The starting design is a 91-residue minibinder that lays its first and third helices against a largely helical WXG100 family type VII secretion target from Actinomycetes.

Target: MSDMVNASPQDIRKLAGALAAYRDEVTKASKKVQGALAQANWHDSRKQQFEGKYRDLQKKIDSFMSSDVDQMAKGLKQLASKLEDIRNVRM

Starting design: EEEENEGRGGILKKKIVILVLLILIAAFFSGSLPPEDLRTMMRSLRAVVRALKDKDDDDDLLEAAIDILDFLIEILDDEIKKEEKKKKKKK

Predicted starting complex, target first:
């Protein structure tokens, strides 16, 4: 509680932005994996095993993004907006 | 090999694990890293994931991460054995 009272709206928005940037980097990395797999001349049963394992992993990553990362970013943006509203009232 | 100084939060380590894992998977298909270096990185990541799983045994994401790392490490082991044979034949 005391630490949040000392944080500026700017610092809070930077943290929310870092979480959004992290989420974007995960999306980019996932696309890189998909592209690399499409380029690979990988024609045995180990490819099929990898695809199953990767699909399962990606589902769990998506769940973590929506349940933890997105919720924290949303909460931080709401806090920053409330603090900014106090500042805007003073104009 | 060094003892882990686990003073950091498990949630932060989990976010780092996801991004690093996707990057290493993409590197595996691109072939841009020596197999020995990639295996070392994947083994190190697996050790971090195992440590996190000890604290949260029900984490399906960490289990999926271990499963895909085990799979890729085994493939890299095969490639490294082939390279060791090539070095011995050159002599």
């Amino acid at each position: 509680m005391s630490d949040m009272v000392n944080a500026s709206p700017q610092d809070i928005r930077k943290l929310a932005g870092a979480l959004a940037a992290y989420r974007d980097e995960v999306t980019k990395a996932s696309k890189k994996v998909q592209g690399a797999l499409a380029q690979a001349n990988w024609h045995d049963s180990r490819k099929q095993q990898f695809e199953g394992k990767y699909r399962d992993l990606q589902k769990k990553i998506d769940s973590f993004m929506s349940s933890d990362v997105d919720q924290m970013a949303k909460g931080l943006k709401q806090l920053a907006s409330k603090l900014e509203d106090i500042r805007n009232v003073r104009m | 090999e060094e003892e882990e100084n686990e003073g950091r939060g498990g949630i932060l380590k989990k976010k780092i694990v996801i991004l690093v894992l996707l990057i290493l998977i993409a590197a595996f298909f691109s072939g841009s890293l020596p197999p020995e270096d990639l295996r070392t990185m994947m083994r190190s990541l697996r050790a971090v994931v195992r440590a996190l799983k000890d604290k949260d045994d029900d984490d399906d994401l960490l289990e999926a991460a271990i499963d895909i790392l085990d799979f890729l490490i085994e493939i890299l082991d095969d490639e490294i054995k082939k390279e060791e044979k090539k070095k011995k034949k050159k002599k």

Binder helix 1 runs from K14 and K15, near target Y22 and F64, through I18, L22 and I25 to F29, beside target W42. Helix 3 lies alongside, setting L61, I68 and F71 against the target stretch from W42 to F64. The interface is mostly hydrophobic, with a salt bridge from binder D67 to target K53. All structures and binding effects here are computed, not measured.

Changes always refer to the binder. Each mutant is built on and compared with the current lead, initially the starting design.

## Mutant 1: position 22

L22→K is predicted to weaken binding. In the middle of helix 1, leucine packs against target A29, Y54 and I61. Lysine hydrogen-bonds to target S30, Y54 and Q58 but leaves I61, and binder I18 loses target M65. The new bonds probably cannot repay the cost of burying a charge.

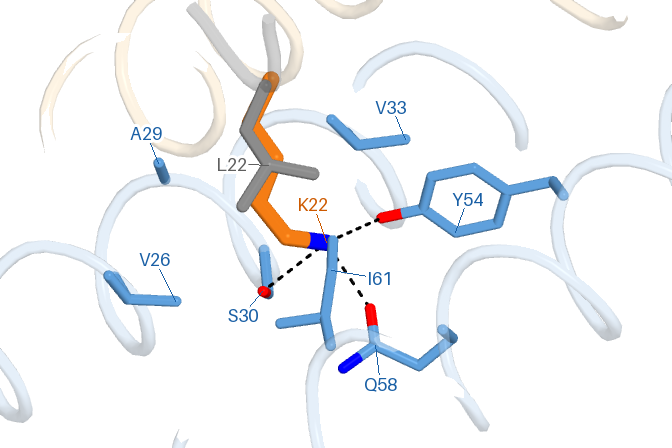
L22→K near target A29, S30, Y54, Q58 and I61, with the old side chain gray, the new one orange and target residues blue. These views use one predicted model apiece and draw its polar contacts as dashes; the text goes by what most predictions agree on, which may be fewer bonds.

## Mutant 2: positions 18, 61, 71 and 75

With I18→Y + L61→Y + F71→Y + I75→V, predicted affinity falls sharply. No reliable bound arrangement emerges, so the new contacts are unknown. Binder I18 and L61 both pack on target I61 and F64, where two tyrosines may be too bulky, but no single change can be blamed.

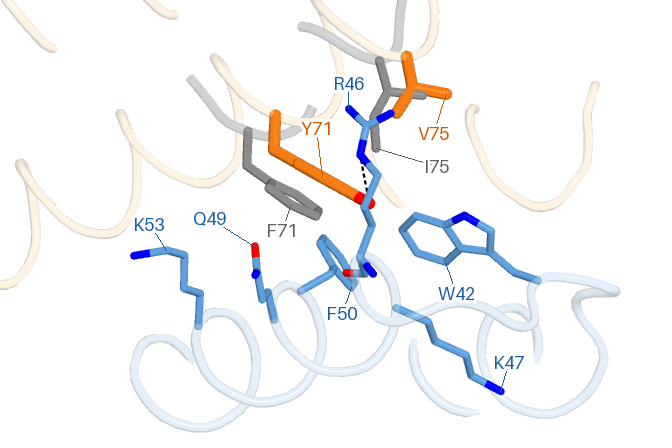
F71→Y + I75→V near target W42, R46, Q49, F50 and K53.

## Mutant 3: position 25

I25→L leaves predicted affinity about level. The side chain keeps target V33 and trades F50 for Y54, while binder L22 loses Y54 and binder I11 reaches target F64. Either isomer seems to suit this nonpolar patch, and the current lead keeps isoleucine.

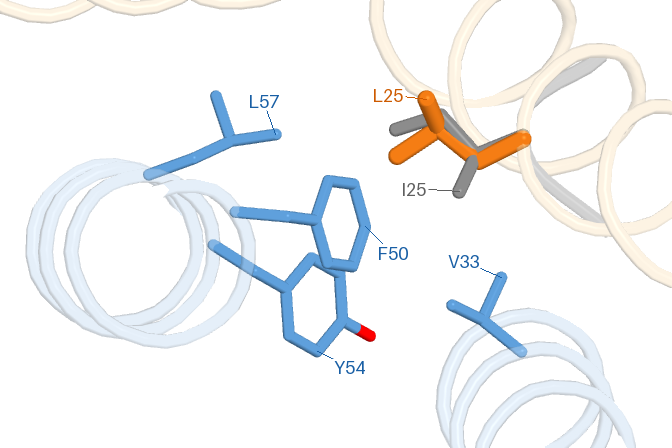
I25→L beside target V33, F50, Y54 and L57.

## Mutant 4: positions 26, 68, 71 and 75

A26→W + I68→H + F71→Q + I75→M is predicted to bind far more weakly. Binder W26 and M75 keep their predecessors' partners. H68 hydrogen-bonds to the backbone of target K53 but loses Y54. Q71 holds only target F50, whereas phenylalanine also covers W42, R46, Q49 and K53. That thinner packing is a plausible cause, though it is not tested alone.

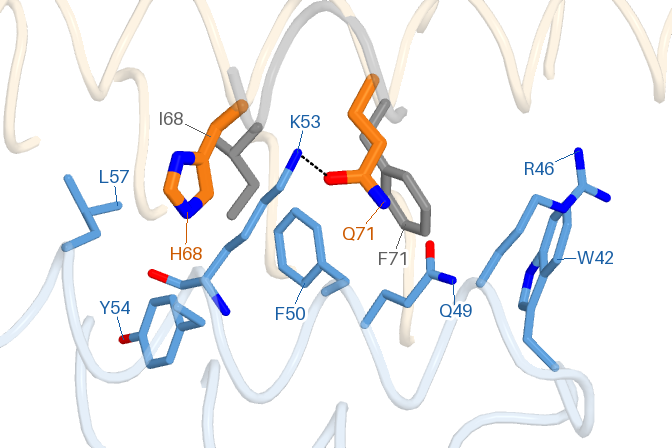
I68→H + F71→Q among target W42, R46, F50, K53 and Y54.

## Mutant 5: position 22

The change L22→F makes the modelled interaction weaker. The ring keeps target A29, Y54 and I61 and adds S30, but binder I18 again loses target M65. Since both lysine and phenylalanine fare worse, this site appears to need leucine's size and shape as well as its hydrophobicity.

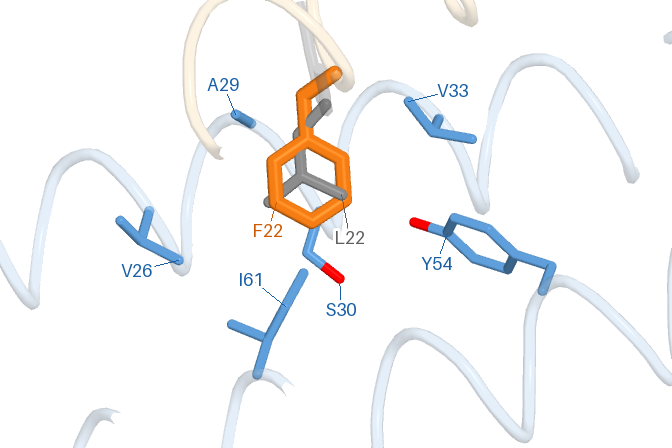
L22→F beside target A29, S30, Y54 and I61.

## Mutant 6: positions 18, 19, 29 and 64

I18→K + L19→I + F29→A + A64→F is greatly inferior by the score, and its placement on the target is too uncertain to read. Lysine brings charge to a position surrounded by target V26, I61, F64 and M65, while alanine removes the ring lying against target L37, W42 and F50. Either could be costly, but their effects cannot be separated from the others.

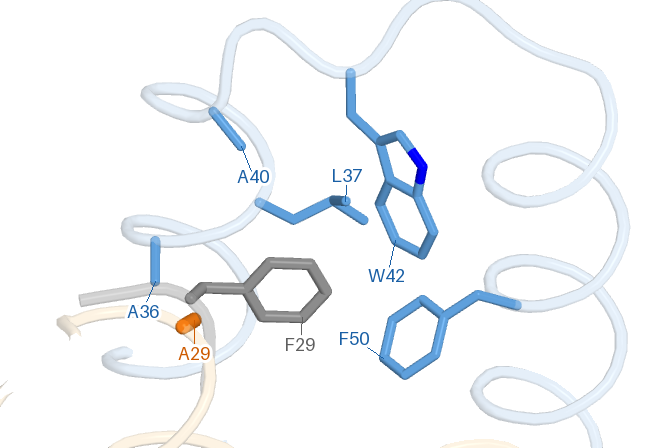
F29→A, laid onto the earlier design's pose, near target A36, L37, A40, W42 and F50.

## Mutant 7: position 71

Under F71→L, predicted binding hardly moves. Leucine in helix 3 still meets target R46, Q49, F50 and K53, though it misses W42, and binder D67 loses its salt bridge to K53. Neither the aromatic ring nor that bridge looks essential. The current lead retains phenylalanine.

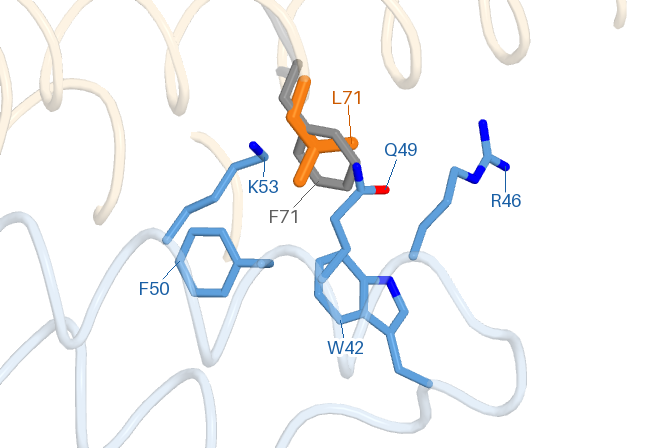
F71→L among target W42, R46, Q49, F50 and K53.

## Mutant 8: positions 14 and 19

Predicted affinity falls with K14→R + L19→N. Arginine rests on target F64 as lysine does. Asparagine keeps only Y22 of leucine's target partners Y22, E25 and V26. Binder I11 gains target F64 and D68, but binder I18 and L22 lose target M65 and I61, respectively, suggesting looser packing along helix 1.

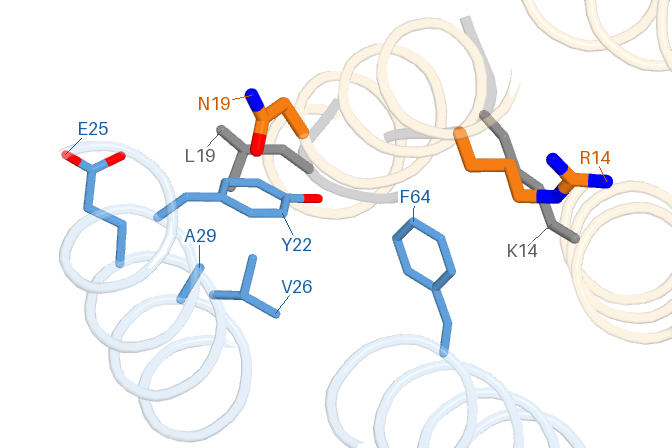
K14→R + L19→N near target Y22, E25, V26 and F64.

## Mutant 9: positions 14 and 19

K14→V + L19→N is predicted to bind more weakly. Valine also stays on target F64, while asparagine merely grazes target Y22 and E25. Suspicion falls on the change shared with mutant 8, perhaps because asparagine is small, polar and a poor helix former, although it is never tried by itself.

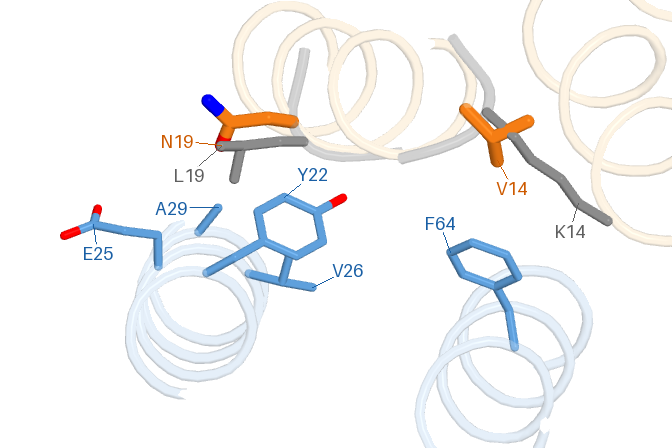
K14→V + L19→N near target Y22, E25, V26 and F64.

## Mutant 10: positions 20 and 60

V20→I + D60→E scores about the same as the current lead and is not kept. Position 20, in helix 1, has no lasting contact with the target in either form. Glutamate lies against target K60 just as aspartate does, and its extra length yields no salt bridge.

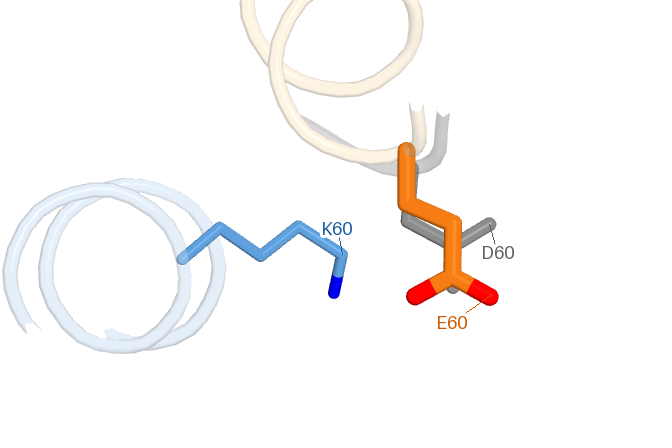
D60→E beside target K60.

## Mutant 11: position 71

With F71→Y, the modelled interaction gets weaker. Tyrosine hydrogen-bonds to target Q49 and the backbone of R46, but loses W42. The tolerated leucine also loses W42, so that is unlikely to be the whole reason. More likely, the hydroxyl costs more to strip of water or accommodate than its bonds return.

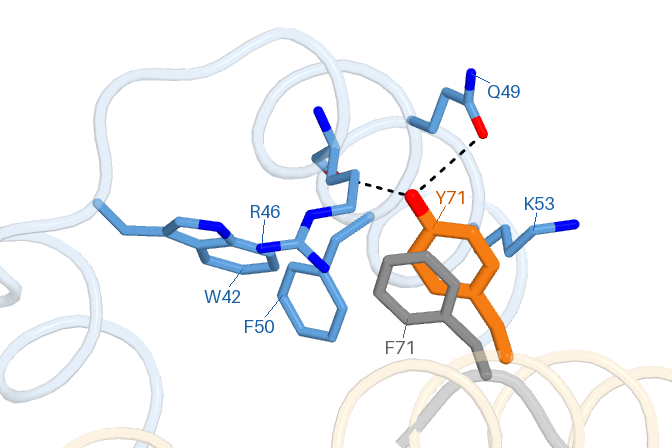
F71→Y among target W42, R46, Q49, F50 and K53.

## Mutant 12: positions 2 and 26

E2→P + A26→V is predicted to strengthen binding and becomes the current lead. Position 2 lies in a loop with no persistent target contact. Valine meets the same target K32 and V33 as alanine, perhaps filling the space better, and binder I11 gains target F64. That last contact also appears in mutants that do not improve, so the contacts leave the gain partly unexplained.

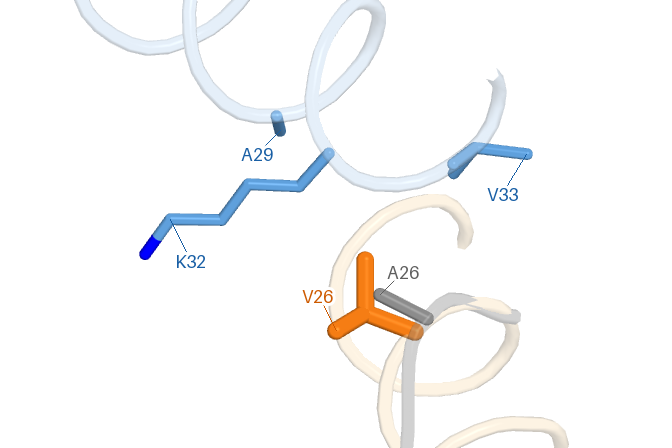
A26→V beside target A29, K32 and V33.

## Mutant 13: position 60

On the new lead, D60→E makes no appreciable difference to predicted affinity. Both acids pack against target K60, echoing mutant 10, and aspartate stays.

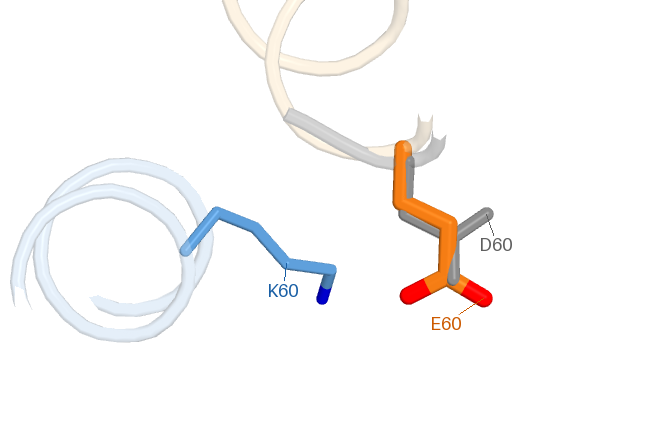
D60→E next to target K60.

## Mutant 14: position 15

For K15→M, predicted affinity rises, and the change is carried forward. Methionine preserves lysine's packing on target L19, Y22 and F64 and the backbone-mediated hydrogen bond with Y22, and it adds target V69. A flexible side chain without a charged tip probably suits this hydrophobic cluster better.

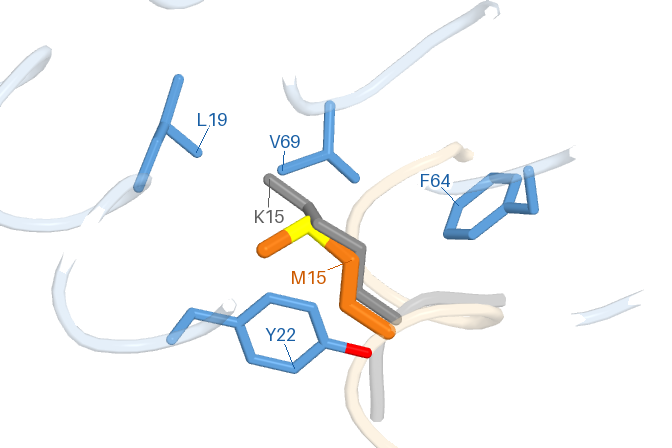
K15→M among target L19, Y22, F64 and V69.

## Mutant 15: position 43

R43→K leaves the modelled interaction essentially unchanged and is not adopted. This helix 2 position keeps its positive charge and makes no stable contact with the target either way.

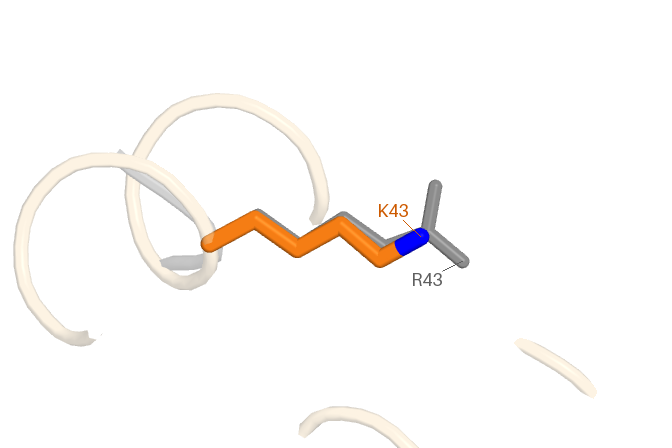
R43→K, with no target residue close enough to be drawn.

## Mutant 16: positions 19, 29, 65 and 68

L19→Y + F29→L + A65→S + I68→Q is predicted to bind more tightly and takes over as the current lead. Binder L29 trades target A40 for V33 while keeping A36, L37, W42 and F50. Q68 retains isoleucine's packing on target F50, K53, Y54 and L57 and adds a hydrogen bond to the Y54 backbone. S65, like alanine, only brushes target L57, and binder I18 picks up target M65.

Binder Y19 touches only target E25, so losing target Y22 and V26 at this position need not be decisive. The refitting at 29 and the bond at 68 are plausible contributors, but credit belongs to the set.

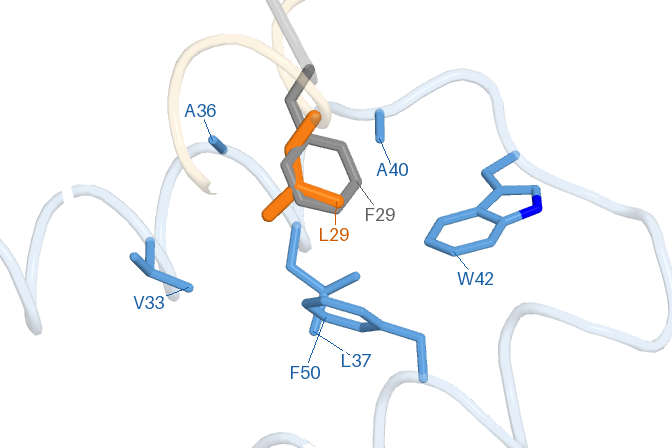
F29→L among target V33, A36, L37, A40, W42 and F50.

## Mutant 17: position 60

D60→V is roughly neutral for predicted binding, so the current lead stands. Valine packs on target K60 as both acids do, suggesting that negative charge contributes little here.

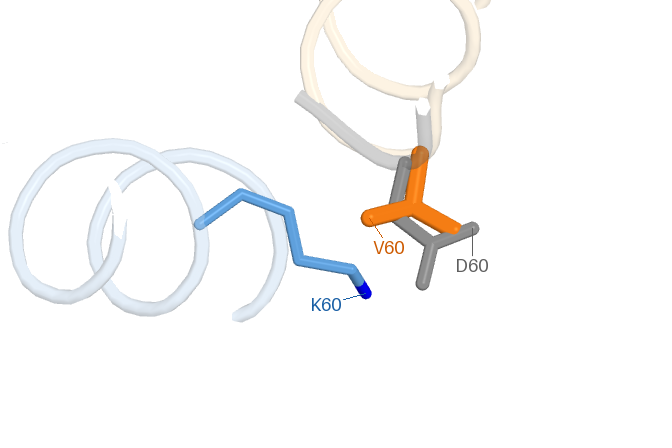
D60→V beside target K60.

## The final design

The best design overall is mutant 16, which carries E2→P + K15→M + L19→Y + A26→V + F29→L + A65→S + I68→Q. It is predicted to bind far more tightly than the starting design, with a confidently modelled interface.

Final design: EPEENEGRGGILKKMIVIYVLLILIVAFLSGSLPPEDLRTMMRSLRAVVRALKDKDDDDDLLEASIDQLDFLIEILDDEIKKEEKKKKKKK

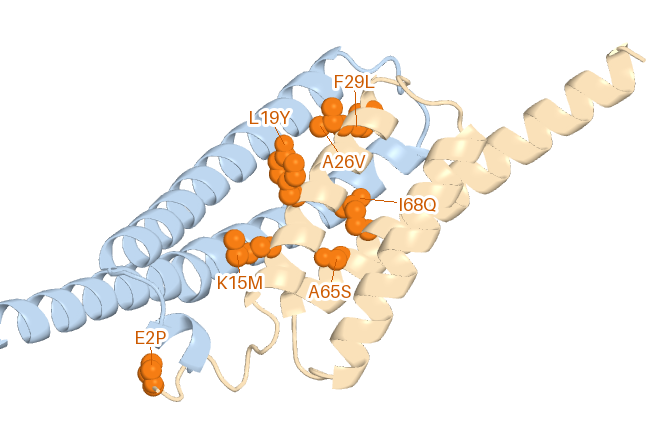
The final complex, with the target pale blue, the binder pale orange and side chains that differ from the start as orange spheres.

## What this target wants

The predictions favor a continuous hydrophobic face across binder helices 1 and 3. At one end, methionine at binder position 15 joins I11, I18 and L61 around target F64. In the middle, position 22 prefers leucine, and 25 accepts isoleucine or leucine. Toward target V33, W42 and F50, the favored design has valine at 26 and leucine at 29, while 71 takes phenylalanine or leucine. Glutamine at 68 offers a hydrogen bond without sacrificing packing, though it, like the choices at 26 and 29, is supported only in combination. Binder positions 20, 43 and 60 tolerate the changes tried.

The predictions argue against lysine or phenylalanine at binder position 22, tyrosine at 71 and, less certainly, asparagine at 19. Combinations that put charge or bulk at 18, or a polar group at 71, fare especially poorly. On this surface, added hydrogen bonds do not appear to make up for a poorer hydrophobic fit.